Target, a nucleotidyltransferase family protein from the Patescibacteria group: MSKEKLKKSIRQAIEQDPHKQDILKVSLFGSYAYGQPKPDSDVDILIEFDPKSVVGFFKLFDIKDNFEKHLEKKVDLVTPEQLSQYFRDKVLQKAEKIYERR

Starting design, an 84-residue minibinder: MFKDKVLKEFEEALKIPEPELSDEEREEAYKIFIKVQNLLKRIYENKEEELYLEAAKTFRKAARSMSPEGKKEMVSTIKFLLNK

Here is the predicted structure of the unmutated complex.
Amino acid sequence: MSKEKLKKSIRQAIEQDPHKQDILKVSLFGSYAYGQPKPDSDVDILIEFDPKSVVGFFKLFDIKDNFEKHLEKKVDLVTPEQLSQYFRDKVLQKAEKIYERR
Amino acid sequence: MFKDKVLKEFEEALKIPEPELSDEEREEAYKIFIKVQNLLKRIYENKEEELYLEAAKTFRKAARSMSPEGKKEMVSTIKFLLNK
Repeated sequence: MSKEKLKKSIRQAIEQDPHKQDILKVSLFGSYAYGQPKPDSDVDILIEFDPKSVVGFFKLFDIKDNFEKHLEKKVDLVTPEQLSQYFRDKVLQKAEKIYERR
Repeated sequence: MFKDKVLKEFEEALKIPEPELSDEEREEAYKIFIKVQNLLKRIYENKEEELYLEAAKTFRKAARSMSPEGKKEMVSTIKFLLNK
């Protein structure tokens, strides 16, 4: 699967997601963004929510399921706020934007 | 009690400071964080409650890649699940 098809599938999943109004930005990182993914590699996705939204792990799980359904691949979905600062900064520096709310 | 043991393990992980880790060690800790997410998801969605202690032990290892806010969010989540 090409990176462009992956990004398009993620955008389509977001457009159909019941939580779309909470999603501010979605970015790709890890092997699919800047590495050499294998066919069974998980897709690493960084998701940023509207600061006024209250989003816990349960909403995150719903979005993960929706992304996995559209991609037919395992998705590792995390927020920047969950990551330790050094790892967060490293991921944010290299992440490739897929979607940003207007 | 079982609930008390699980909760104690999660709360002890809140006390773990962020260590100095190599990039490789941070990547490993991140993968362990993903494992904890998946264990919690299995408990929540599939009623696999036998996994609580495994989740607690795994969370303690994952804490090295998590922010203080991320750790608190995970403890709040487990408290909610234990009280359902």

The site on the target combined an aromatic patch, F57, F58 and F61, with strand residues around V78 and a stretch running from E81 to K90. The binder faced it mainly with its second and fourth helices. All structures and binding effects described here were inferred by computation, not observed. Each variant was made from the best design so far, called the parent sequence.

Y30N replaced a tyrosine on binder helix 2 that packed against target F29, L83 and F87 and hydrogen-bonded to D44. Set against the parent sequence, the variant was a weaker predicted binder. Asparagine kept only the F87 contact, probably being too short to reach the rest.

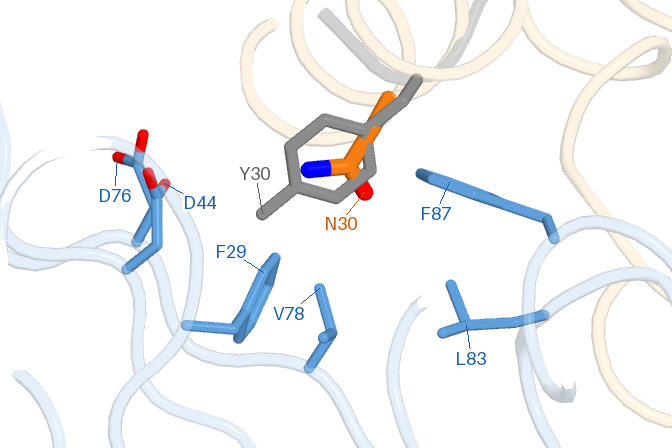
Y30N, with the old side chain in gray, the new one in orange, and target residues including F29, D44, L83 and F87 in blue. In every panel, a dashed line is a polar contact in that particular model; some don't hold up in repeat predictions, and the text doesn't count them.

Y30S/E45I changed the same tyrosine along with a glutamate lying near the like charges of target D62 and D65. The binder's predicted hold loosened greatly, and no reliable bound arrangement emerged. Losing the ring may have outweighed any relief of repulsion, but the two effects could not be separated.

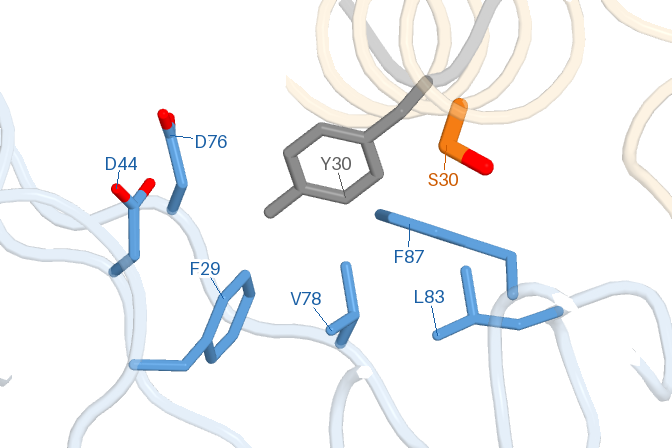
Y30S with target F29, D44, L83 and F87.

P19E altered a loop proline that had no consistent contact with the target. The modelled grip tightened. The new glutamate only grazed target S84 and Y86, but neighboring binder E18 gained hydrogen bonds to Q85. Removing the rigid proline may have let the loop settle more favorably. P19E entered the parent sequence.

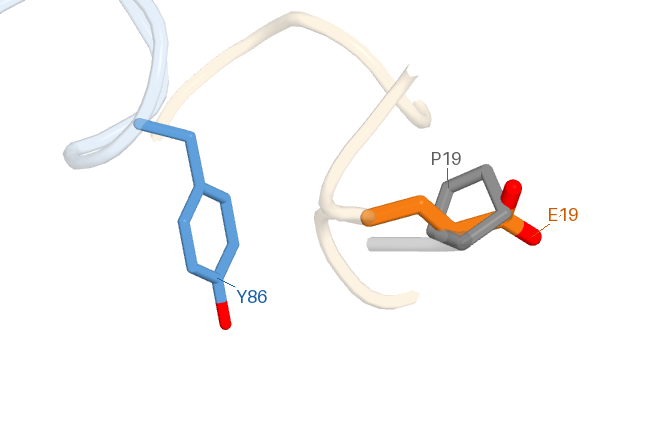
P19E with target Y86.

F33G removed a helix 2 ring that rested on target V78 and Q82. This variant was a far weaker predicted binder than the parent sequence. Glycine made no lasting contact, and binder Q37 lost its hydrogen bond to the target L77 backbone. The mutation probably left a cavity, and glycine also tends to destabilize helices.

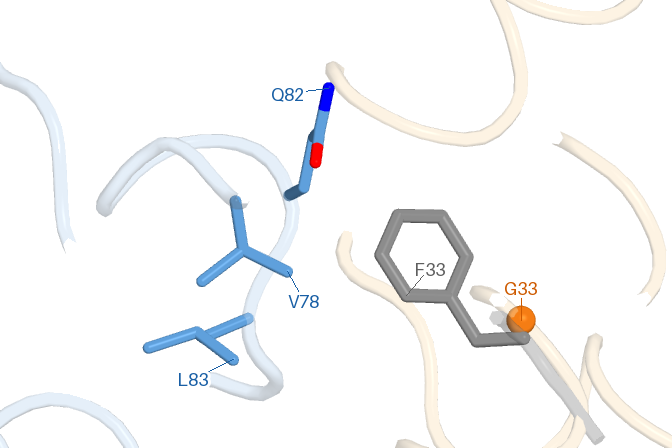
F33G with target V78, Q82 and L83.

Y30Q returned to the tyrosine, which now packed on target F29, D44 and F87 and still hydrogen-bonded to D44. The computed hold loosened. Glutamine preserved the hydrogen bond and the F29 contact but lost F87, suggesting that a polar tip could not replace the ring's broad surface.

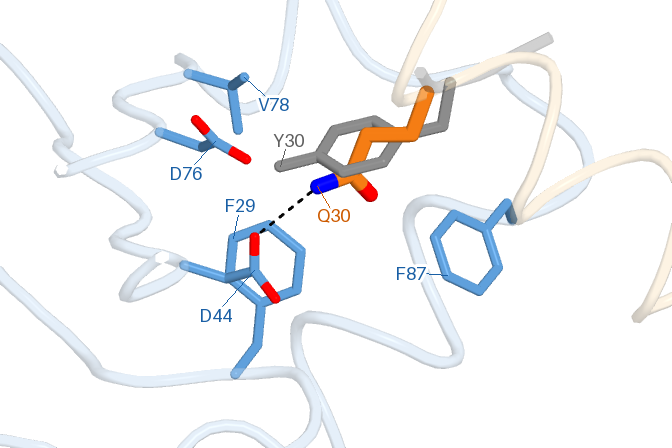
Y30Q with target F29, D44 and F87.

M66T changed a loop methionine that brushed target Q82, L83 and S84. The predicted grip weakened. Threonine brushed only Q82, and the flanking binder residues S65 and S67 lost their backbone hydrogen bonds to target S84 and Q82. A side chain branched close to the backbone may have distorted this loop.

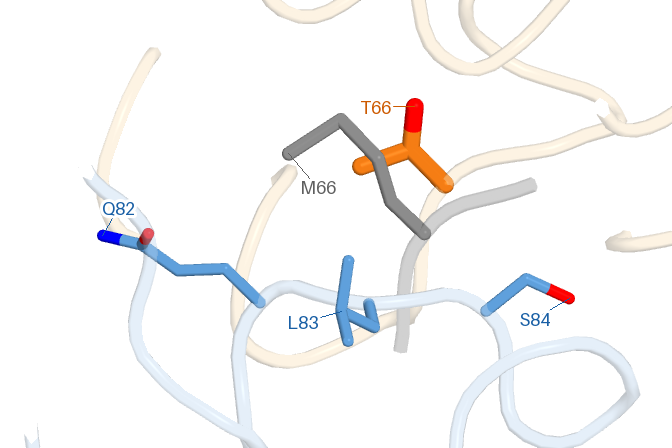
M66T with target Q82, L83 and S84.

F33Y added a hydroxyl to the ring lying on target V78 and Q82. The variant was predicted to bind about as well as the parent sequence and was not kept. Tyrosine retained the packing, reached L83 and hydrogen-bonded to Q82. The new bond may only have repaid the cost of taking the hydroxyl out of water.

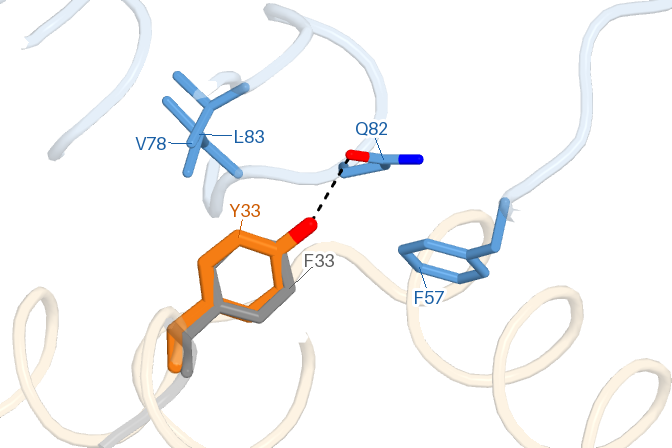
F33Y with target F57, V78, Q82 and L83.

G70K put a long side chain on helix 4, where glycine had lightly touched target F57, E81 and Q82. The modelled hold loosened sharply. Lysine packed against F57 and Q82, but binder S67 lost its backbone bond to Q82. The added bulk probably prevented a close approach.

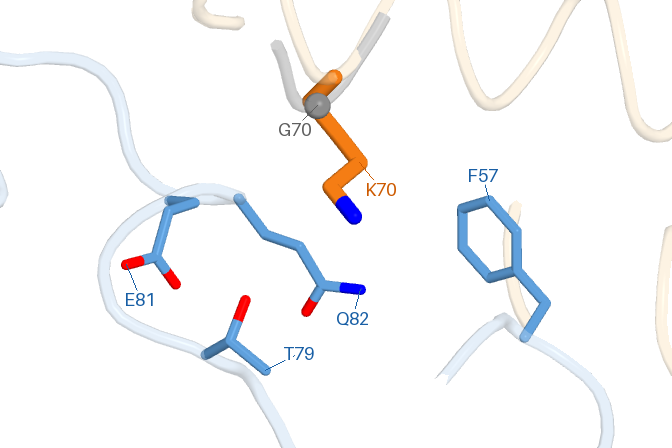
G70K with target F57, E81 and Q82.

L40W enlarged a helix 2 leucine that sat against target F61. The predicted grip became much weaker. Tryptophan still touched F61, but binder S67 lost its backbone bond to target Q82, and Y30 its packing on target D44. An oversized ring may have shifted the whole binder.

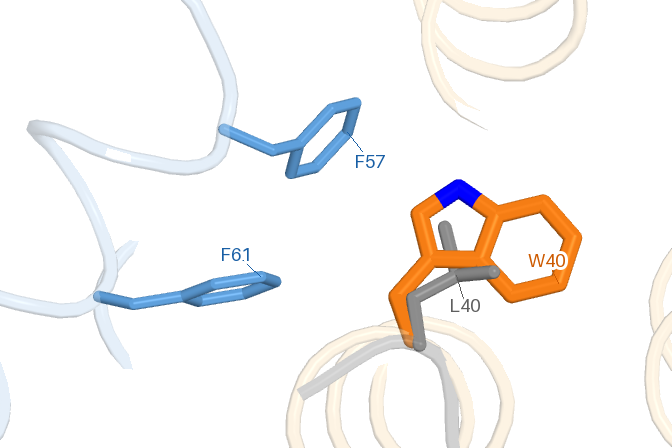
L40W with target F57 and F61.

E20F/T77W replaced a loop glutamate that packed on target Y86 and a helix 4 threonine that packed on F57 and F58. The variant was a much weaker predicted binder than the parent sequence. Phenylalanine stayed on Y86, while tryptophan traded F58 for L60, and binder Q37 and L40 lost their packing on target F57 and F61, respectively. Crowding by tryptophan was plausible, though neither mutation was tested alone.

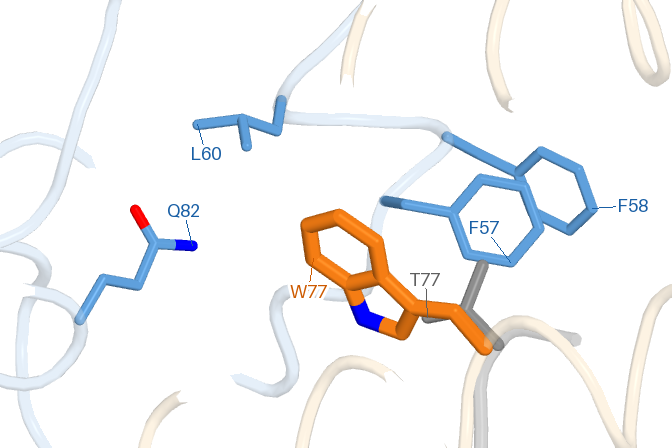
T77W with target F57, F58 and L60.

L40F placed a different aromatic at the leucine facing target F61. The computed hold loosened greatly. Phenylalanine still packed on F61, and the contacts did not explain the loss. Together with L40W, the result suggested that this space suited leucine's shape better than a rigid ring.

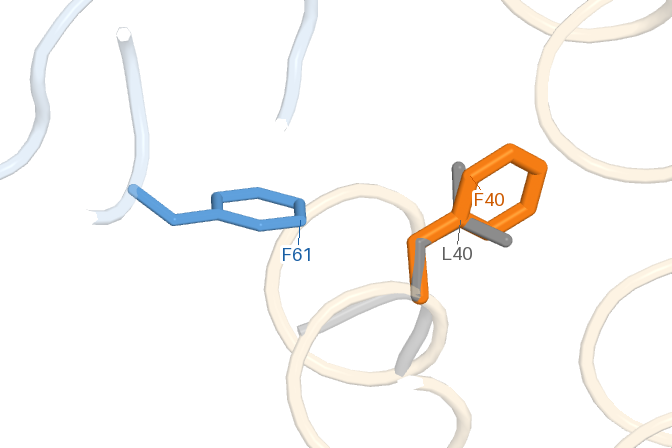
L40F with target F61.

S67D altered the loop serine that hydrogen-bonded to the backbones of target E81 and Q82. The predicted grip slackened greatly. Aspartate formed a salt bridge with target R88 but lost both bonds. Unlike serine, its side chain cannot donate a hydrogen bond to a backbone carbonyl, and the new charge pair apparently did not compensate.

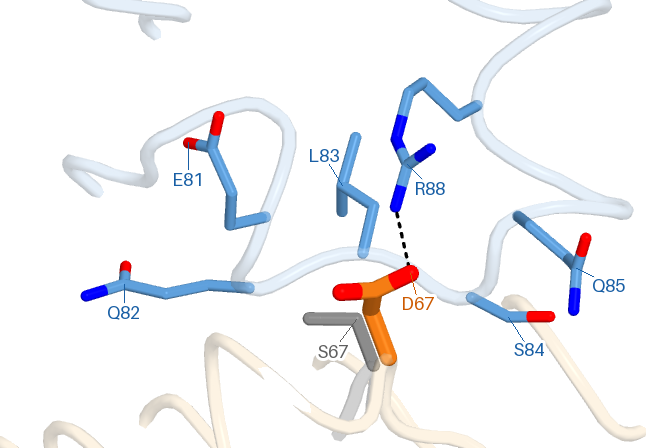
S67D with target E81, Q82 and R88.

R26M replaced a helix 2 arginine that packed on target F87 and K90, bringing two positive charges together. The variant was a stronger predicted binder than the parent sequence. Methionine kept the F87 contact, and binder Y30 regained its packing on target L83. A neutral, flexible side chain probably preserved the useful nonpolar contact while removing the repulsion. R26M was carried forward.

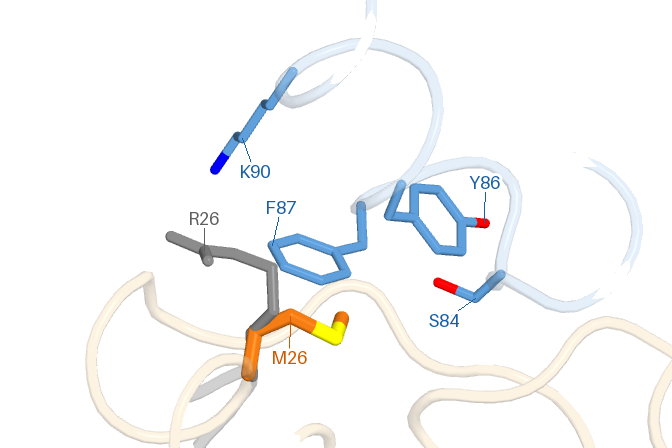
R26M with target F87 and K90.

E73L changed a helix 4 glutamate that lay against target F57. The modelled hold was essentially unchanged, so the parent sequence stayed. Leucine touched G56 as well as F57, while binder Y30 lost contact with target V78. Glutamate's carbon chain may already have supplied the packing needed here.

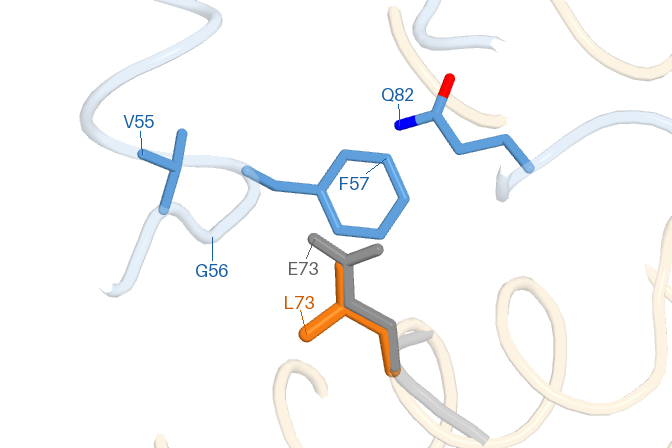
E73L with target G56 and F57.

Q37S/S65Q altered a helix 2 glutamine that packed on target F57 and hydrogen-bonded to the L77 backbone, and a helix 3 serine whose backbone paired with that of target S84. The predicted grip became far weaker, and the binder could not be placed with confidence. Serine was probably too short to do the work of Q37, although S65Q may also have contributed.

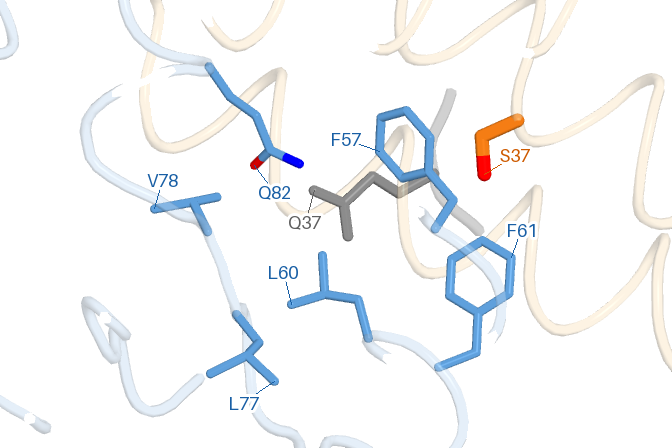
Q37S laid onto the parent's pose, with target F57, L77 and V78.

S67Y/G70S changed both the serine bonded to the target E81 and Q82 backbones and the glycine just touching those residues. The variant was a weaker predicted binder than the parent sequence. Tyrosine lost the hydrogen bonds and only skimmed target E81 through S84 and R88, while the new serine packed on Q82. Either enlargement could have disturbed this close fit.

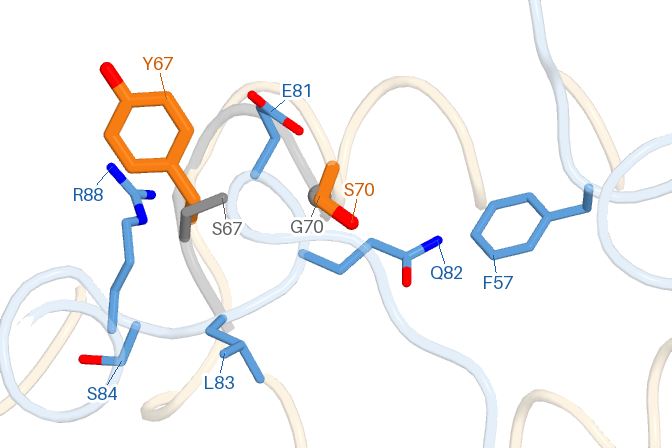
S67Y/G70S with target E81, Q82, S84 and R88.

T58A/M74V changed a helix 3 threonine with no consistent target contact and a helix 4 methionine that packed on target F57. The predicted hold tightened. Alanine likewise stayed clear of the target, and valine remained on F57. Binder L40 now also reached target F57, and binder E73 hydrogen-bonded to target Q82. Valine may have allowed closer packing, or alanine may have steadied its helix, but neither was tested alone. Both were kept.

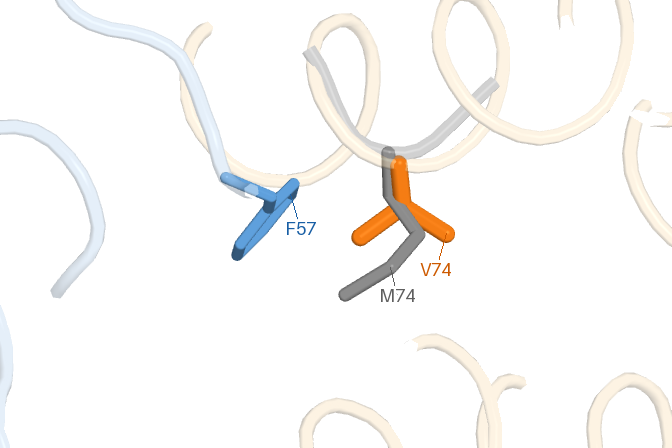
M74V with target F57.

The best design overall carried P19E/R26M/T58A/M74V. It had a confidently modelled interface and was predicted to bind far better than the starting design.

Final sequence: MFKDKVLKEFEEALKIPEEELSDEEMEEAYKIFIKVQNLLKRIYENKEEELYLEAAKAFRKAARSMSPEGKKEVVSTIKFLLNK

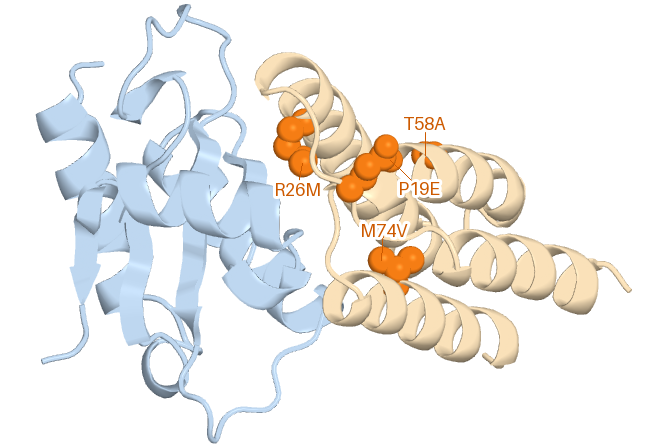
The final complex, with the target in pale blue, the binder in pale orange and the side chains that differ from the start as orange spheres.

For this target, the predictions favored large aromatic side chains at binder positions 30 and 33: tyrosine at 30 to cover target F29 and F87 and bond to D44, and phenylalanine or tyrosine at 33 over V78 and Q82. Around target F57, F58 and F61, they favored moderate bulk, with leucine at 40 and, on the evidence of paired mutations only, valine at 74 and threonine at 77. Binder Y44, F80 and L81 covered target F58, and Q37 reached the target L77 backbone, though none was varied alone.

Along target E81 to S84, the predictions favored preserving the backbone hydrogen bonds of binder S65 and S67, with methionine at 66 and glycine at 70. Near target F87 and K90, they preferred neutral methionine to arginine at 26, and in the nearby loop, glutamate to proline at 19. They argued against shrinking the aromatics at 30 and 33, putting rings at 40, adding bulk at 70, and trading bonds to the target's backbone for a salt bridge.